User: The target is a helix-turn-helix protein from Desulfitobacterium: MIKIDAVTIGKNITARREQLNMSIEYLAQKTGITLKRIKQIEAGEKRPNIAPLARIAWALEITIEELLTVEQTTATKVLYNIAQSHEKSTEE

The starting nanobody, numbered sequentially, is: QVQLQESGGGLVQAGDSLRLSCTTSGSILFVLFWGWFRQAPGEEREFGASINSIRRTNYADSVKGRFTISRDNAKNTVYLQMNSLKAEDTAVYYCAALAVLDGDDLNYNAYWGQGTQVTVSS

Predicted complex (target, then binder):
């Protein structure tokens, strides 16, 4: 199980918010999440759970999965590592 | 609990087209990354095509221009349209996904299908 890290989530939220020309204060107001917590999330200091992330995605007019985009190189490496483990399991 | 099921493989002649589908079952919340890989007898499994959550695609040089990957998020399905097939495209084709399950709290795992055979005769 691979964790989507808090820094990645925060950077994606900031990038989308700025693309929409939205202030962080307005994002906090629209989501009902405190300004302090939104700042912590964007800074990568707090990892949001699915419920607050869903509210943020809604406010940013984007889906949760689009906020959680995984880089191609990282994704391919993960898939190859699991494939090698799967092949070992099936030999037995 | 999560299973990926490929379909659409078969025997075709060179120049033909095939469309592969792969559907997930189980408690998938969302799929972050889909990939199609293939493995010919005696060869290592090789990357074919991928599509991420913002629909950015990548292709191996050997299939670029002939294969097209797409996804239907409402159906949790990925497709591979394979045109102008050649004998060297003969392989078992595997779909793969990086997916977050319901209850995984934004953690993902890799899942692989069992594979579907594509055979291209001259």
């Amino acid at each position: 199980m691979i964790k989507i890290d808090a820094v990645t989530i925060g950077k994606n939220i900031t990038a989308r918010r700025e693309q929409l020309n939205m202030s962080i204060e307005y994002l906090a107001q629209k989501t009902g999440i405190t300004l302090k917590r939104i700042k912590q999330i964007e800074a990568g200091e707090k990892r949001p759970n699915i419920a607050p992330l869903a509210r943020i995605a809604w406010a940013l007019e984007i889906t949760i999965e689009e906020l959680l985009t995984v880089e191609q190189t990282t994704a391919t490496k993960v898939l190859y590592n699991i494939a090698q483990s799967h092949e070992k399991s099936t030999e037995e | 609990q999560v299973q990926l099921q490929e379909s659409g493989g078969g025997l075709v002649q060179a120049g033909d087209s095939l469309r592969l589908s792969c559907t997930t079952s189980g408690s998938i919340l969302f799929v972050l990354f889909w990939g199609w890989f293939r493995q010919a007898p005696g060869e290592e499994r090789e990357f074919g095509a991928s599509i991420n959550s913002i629909r950015r695609t990548n292709y191996a040089d050997s299939v670029k221009g002939r294969f097209t990957i797409s996804r239907d998020n409402a159906k949790n399905t990925v497709y591979l349209q394979m045109n102008s097939l050649k004998a060297e495209d003969t392989a078992v084709y595997y779909c793969a996904a990086l997916a977050v399950l319901d209850g995984d709290d934004l953690n993902y795992n890799a899942y692989w299908g069992q594979g579907t055979q594509v055979t291209v005769s001259s």

Model: Every structure and outcome here is a computed prediction, untested by experiment.

User: What do F30E and D105T do to the starting nanobody?

Model: The mutant ranks lower. In the reference, our best design so far, F30 of CDR1 packs against target I50, I64, E65 and L68, while D105 of CDR3 forms a salt bridge with target R47. The mutant has no reliable pose, but burying a charge in that largely hydrophobic patch or losing the salt bridge could each be costly.

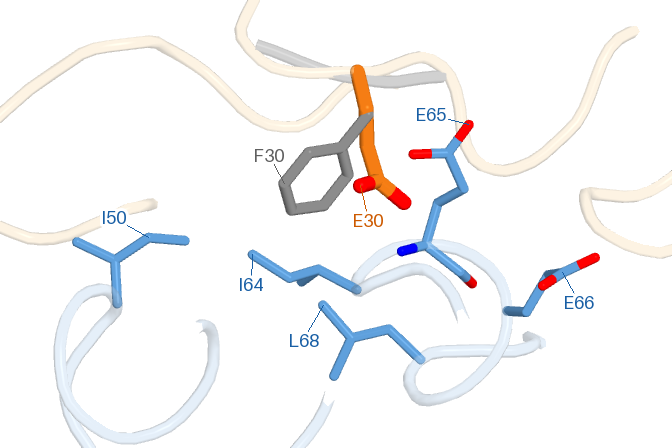
F30E is overlaid on the reference pose near target I50, I64, E65 and L68, with the old side chain gray, the new one orange and target residues blue. In every panel, a dashed line is a polar contact in that particular model; a bond that most other predictions lack is treated as absent in the text.

User: What about F30Y, I54R, L106Q and Y108V?

Model: These rank far lower, and the binder's placement is uncertain. In the reference, I54 of CDR2 touches target E66 and T69, while in CDR3, L106 lies against target I50 and L53, and Y108 against I2 and I4. Several hydrophobic contacts are disturbed at once, so no single substitution can be blamed.

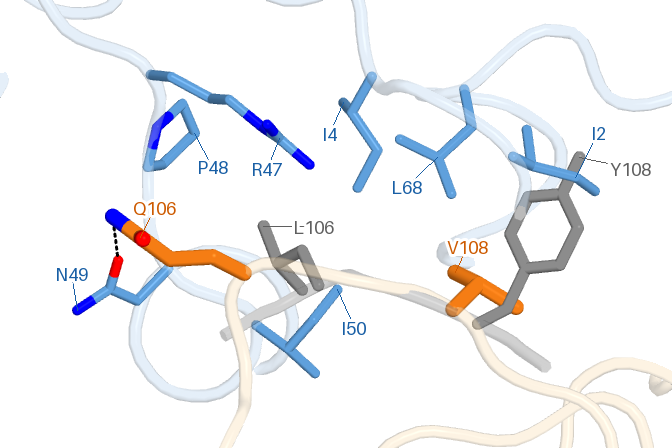
L106Q and Y108V are shown with target I2, I4, R47, I50 and L68.

User: And L32I with N107D?

Model: This pair ranks higher and becomes the reference. In CDR3, N107 hydrogen-bonds to target R47, whereas D107 forms salt bridges with both R47 and K3. In CDR1, I32 keeps leucine's contacts with target I4 and V70 but gives up E65 and L68. An acid between basic residues is the likelier benefit, though neither substitution is tested alone.

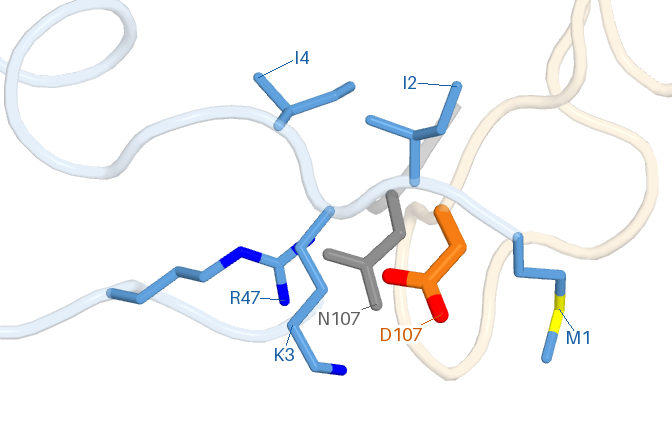
N107D is shown among target M1, I2, K3, I4 and R47.

User: What happens on adding R56S, D102P, D104F and L106T?

Model: The mutant ranks higher, and all four carry forward. In CDR3, T106 keeps leucine's packing on target I50, adds L68 and hydrogen-bonds to R47, plausibly because threonine offers both a methyl and a hydroxyl. F104 reaches target M1, where aspartate only grazed N49 and I50. Position 102 makes no lasting contact either way. In CDR2, S56 trades arginine's salt bridge with target E71 for a backbone hydrogen bond to Q72. The credit cannot be divided.

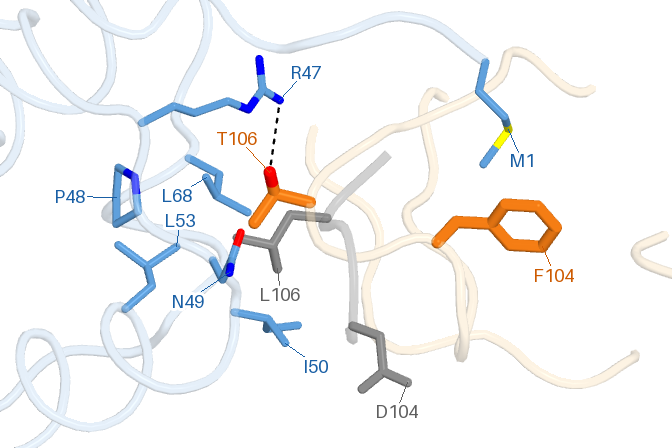
L106T and D104F are shown with target M1, R47, I50, L53 and L68.

User: How do S50D and S53V fare in CDR2?

Model: They rank far lower. Binder S53 hydrogen-bonds to target T69 and the backbone of E65; valine touches both residues but has no hydroxyl to make those bonds. D50 keeps serine's bond to target Q72 and adds T76, though it brings a charge into the interface. Either the lost bonds or that charge may be responsible.

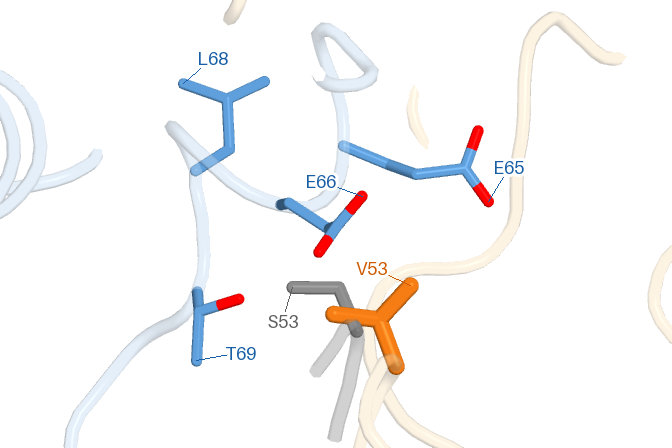
S53V is shown beside target E65, E66, L68 and T69.

User: What does L98Y do alone?

Model: It ranks far lower. L98 in CDR3 rests on A75 and L79 of a target helix. Tyrosine contacts I2 and V78 instead, and binder F33 and S50 lose touch with target Q72. The ring seems too large for leucine's place.

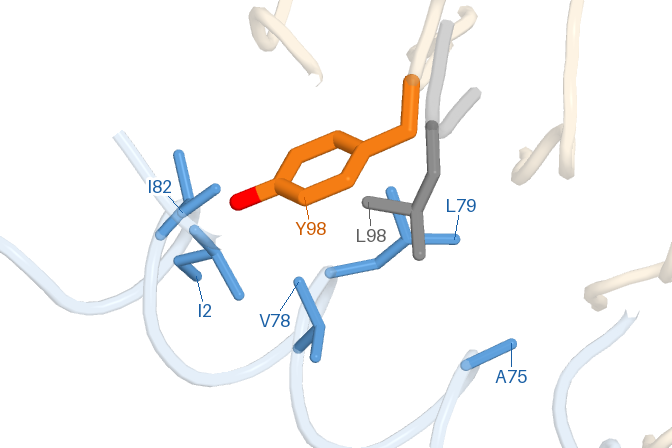
L98Y is shown with target I2, A75, V78, L79 and I82.

User: And I32Y with T106Q?

Model: The pair ranks far lower, with no dependable pose. In the reference, I32 touches target I4, and T106 sits against I50 and L68 while bonding to R47. Tyrosine may crowd the first site, or glutamine may be too polar for the second, which accepts leucine as well as threonine.

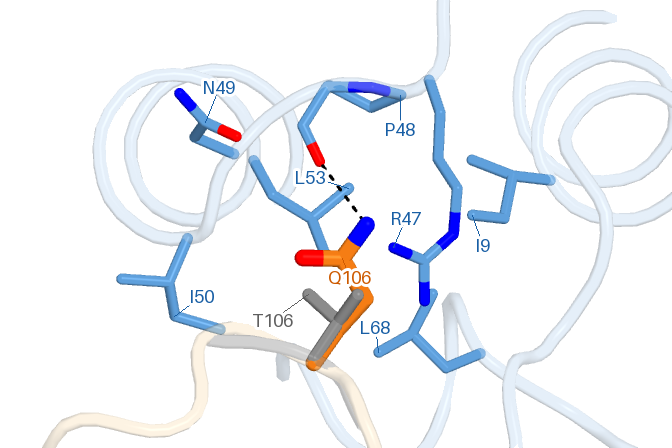
T106Q is shown near target R47, I50, L53 and L68.

User: What about T57R?

Model: It ranks about level, so the reference stays. Threonine and arginine at this CDR2 position both just brush target Q72, which probably explains why so different a side chain matters so little.

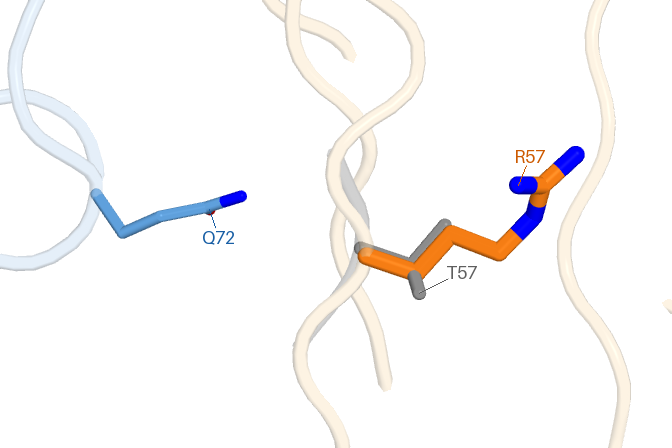
T57R is shown beside target Q72.

User: How does V31Y compare?

Model: It ranks lower. V31 in CDR1 has no persistent target contact, and Y31 gains a hydrogen bond to target E65, though through its backbone. Meanwhile binder F30 loses target L68, and F104 loses M1. The larger residue may unsettle the surrounding packing.

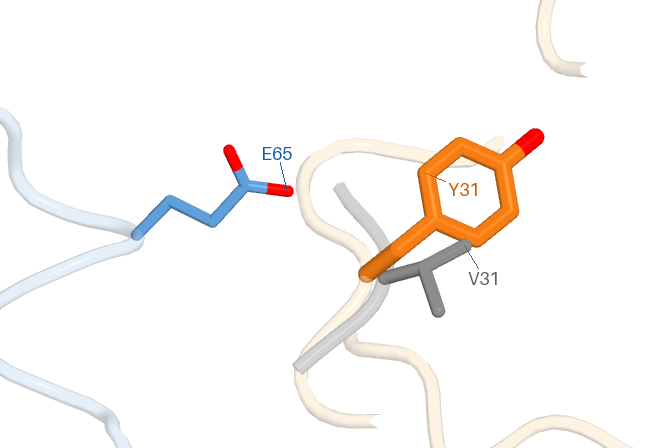
V31Y is shown beside target E65.

User: What of T57R, L98F, T106N and Y108D together?

Model: The combination ranks far lower and has no trustworthy pose. T57R is neutral alone, so suspicion falls on CDR3. F98 puts a ring where leucine meets target A75 and L79, N106 lacks threonine's methyl beside I50 and L68, and D108 replaces the ring against I2 and I4 with a charge.

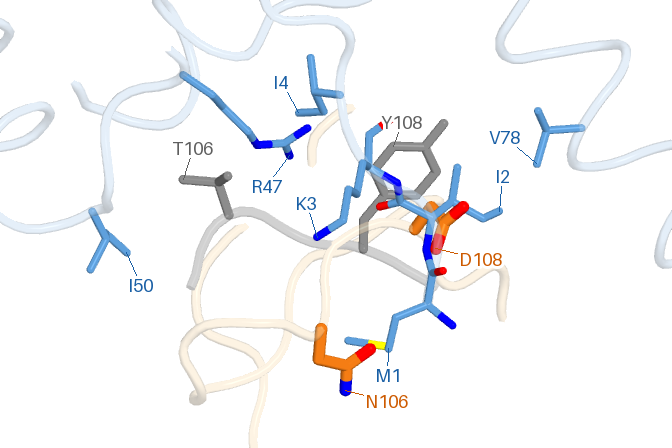
T106N and Y108D are overlaid on the reference pose near target I2, I4, R47 and I50.

User: And T57I, D105P, Y108E and N109F?

Model: This mutant ranks far lower. P105 touches target I50 but lacks aspartate's hydrogen bond to its backbone, and neighboring T106 loses target I50 and L68. E108 keeps the backbone pairing with target I2 and still touches I2 and I4, though a charge probably suits them poorly. I57 still skims target Q72, and F109, like asparagine, meets M1. A rigid proline reshaping CDR3 is another possible cause.

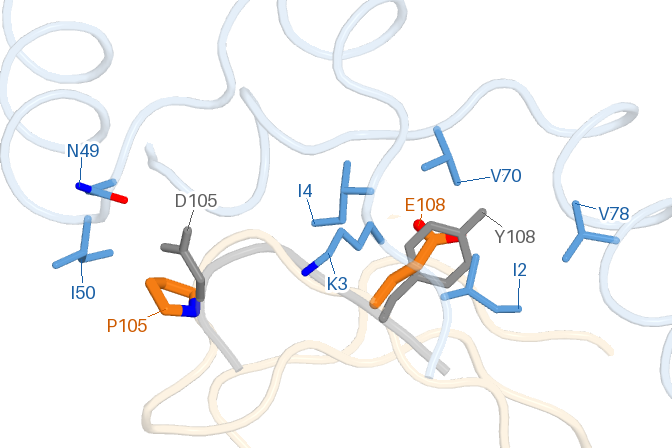
Y108E and D105P are shown with target I2, I4, N49 and I50.

User: What happens with F33H, N58D, Y108F and N109Y?

Model: They rank lower. In CDR1, H33 retains phenylalanine's contacts with target Q72, A75 and L79, loses V70 and hydrogen-bonds to T76. F108 keeps the backbone pairing with target I2, but its packing shifts from I2 and I4 to I4, L68 and V70. D58 stays on target Q72 and Y109 on M1. Histidine may suit this nonpolar helix face less well, but the contacts identify no clear cause.

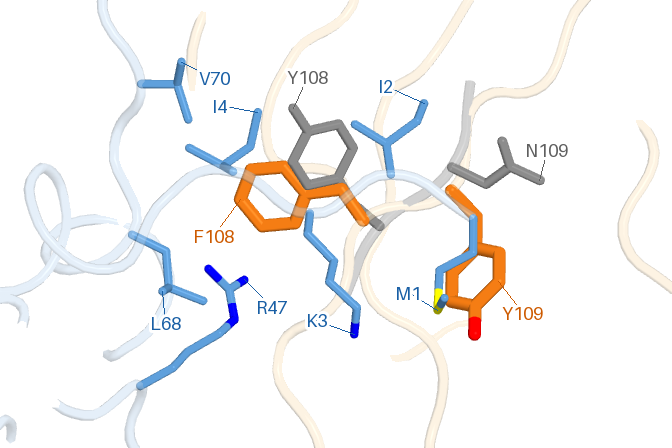
Y108F and N109Y are shown with target M1, I2, I4, L68 and V70.

User: What about A96L?

Model: It ranks far lower. A96, at the base of CDR3, packs on target L79. Leucine also reaches I82, but binder L98 loses target A75, and F104 loses M1. The extra bulk probably wedges against the helix and shifts the loop.

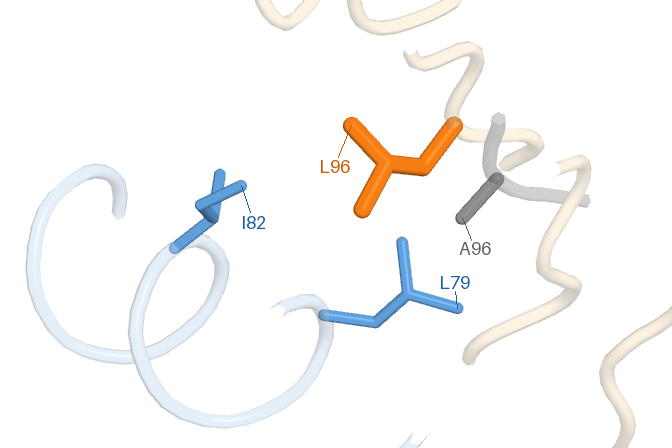
A96L is shown against target L79 and I82.

User: How do F30N, N52L, A97L and D105K fare?

Model: Together they rank far lower. N30 keeps target I64 and E65 but loses phenylalanine's contact with L68. K105 loses aspartate's bond to the target I50 backbone and brings a positive charge near R47. Either could plausibly hurt. In CDR2, L52 packs on target Q72, which asparagine only grazed, while position 97 in CDR3 scarcely meets L79 either way.

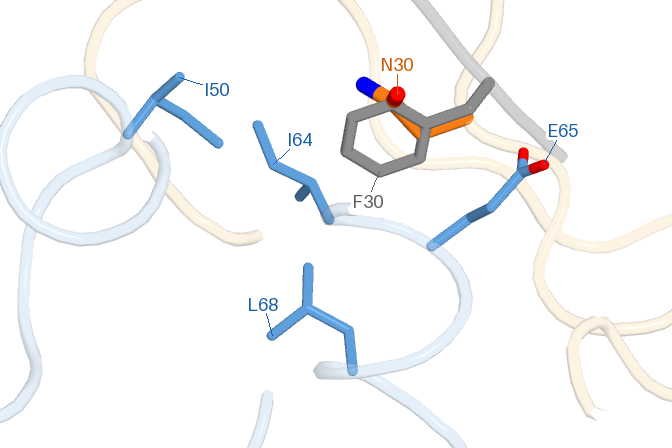
F30N is shown with target I50, I64, E65 and L68.

User: And F33R, S50Q, T57H and N58S?

Model: These rank far lower, without a settled pose. In the reference, F33 covers target V70, Q72, A75 and L79, while S50 bonds to Q72, N58 packs on it and T57 brushes it. Arginine on that largely nonpolar surface is a reasonable suspect, but the CDR2 substitutions may contribute.

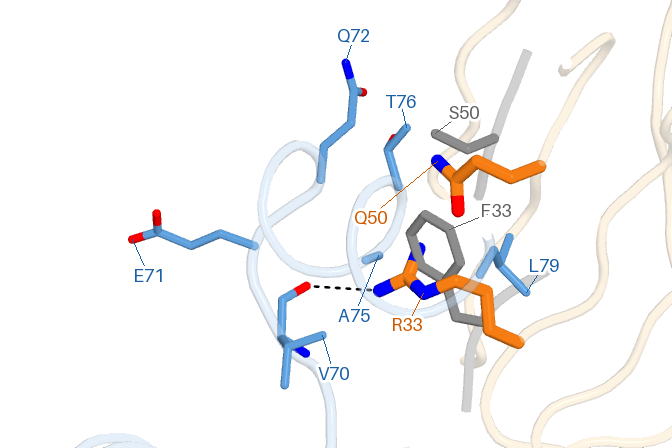
F33R and S50Q are shown near target V70, Q72, A75, T76 and L79.

User: What does V31L with Y108F do?

Model: The pair ranks far lower. L31 only skims target E65, where valine has no stable contact. F108 keeps tyrosine's backbone pairing and packing at target I2 and I4, and adds K3. Elsewhere, binder F33 loses target V70 and F104 loses M1. These modest shifts do not explain so large a drop.

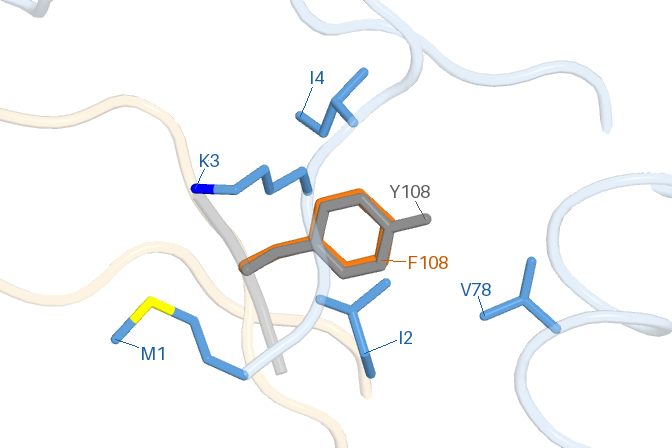
Y108F is shown with target M1, I2, K3, I4 and V78.

User: What about N58V?

Model: It ranks higher and becomes the reference. Valine packs on target Q72, as asparagine does. Framework residues F47 and W112 gain contacts with target Q72 and Y80 respectively, although binder S50 loses its bond to Q72. A compact nonpolar side chain may seat the helix better against the framework.

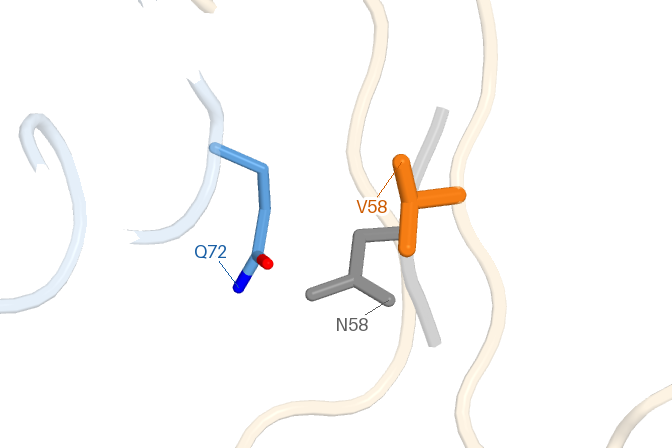
N58V is shown beside target Q72.

User: Which design is best overall, and what does this target want?

Model: The best carries L32I, R56S, N58V, D102P, D104F, L106T and N107D. It ranks far higher than the start, and its predicted interface is moderately confident.

Its sequence is: QVQLQESGGGLVQAGDSLRLSCTTSGSILFVIFWGWFRQAPGEEREFGASINSIRSTVYADSVKGRFTISRDNAKNTVYLQMNSLKAEDTAVYYCAALAVLPGFDTDYNAYWGQGTQVTVSS

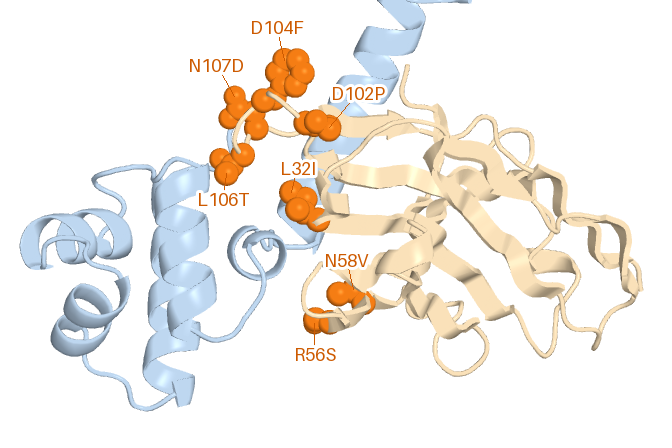
The final complex shows the target in pale blue, the binder in pale orange and the side chains that differ from the start as orange spheres.

The predictions favor close, mostly nonpolar packing along the target helix from Q72 to I82, supplied by binder F33, V58, A96, L98 and framework residues F37, F47 and W112. Single substitutions give the firmest evidence: valine over asparagine at 58, alanine over leucine at 96, and leucine over tyrosine at 98. Position 57, at the edge, tolerates arginine.

The other preferences rest mainly on combined substitutions. At the target's N-terminus, they point to an acid at binder 107 between K3 and R47, with Y108 paired to the I2 backbone and covering I2 and I4. Around target I50 and I64 to T69, they favor F30 for packing, S53 and D105 for hydrogen bonds, and T106 for both.

The predictions argue against extra bulk at binder 31, 96 and 98, and less directly against charges at 30, 33 or 108 and amides at 106. A new contact alone is a poor guide, since several lower-ranking mutants gain one while disturbing the packing around it.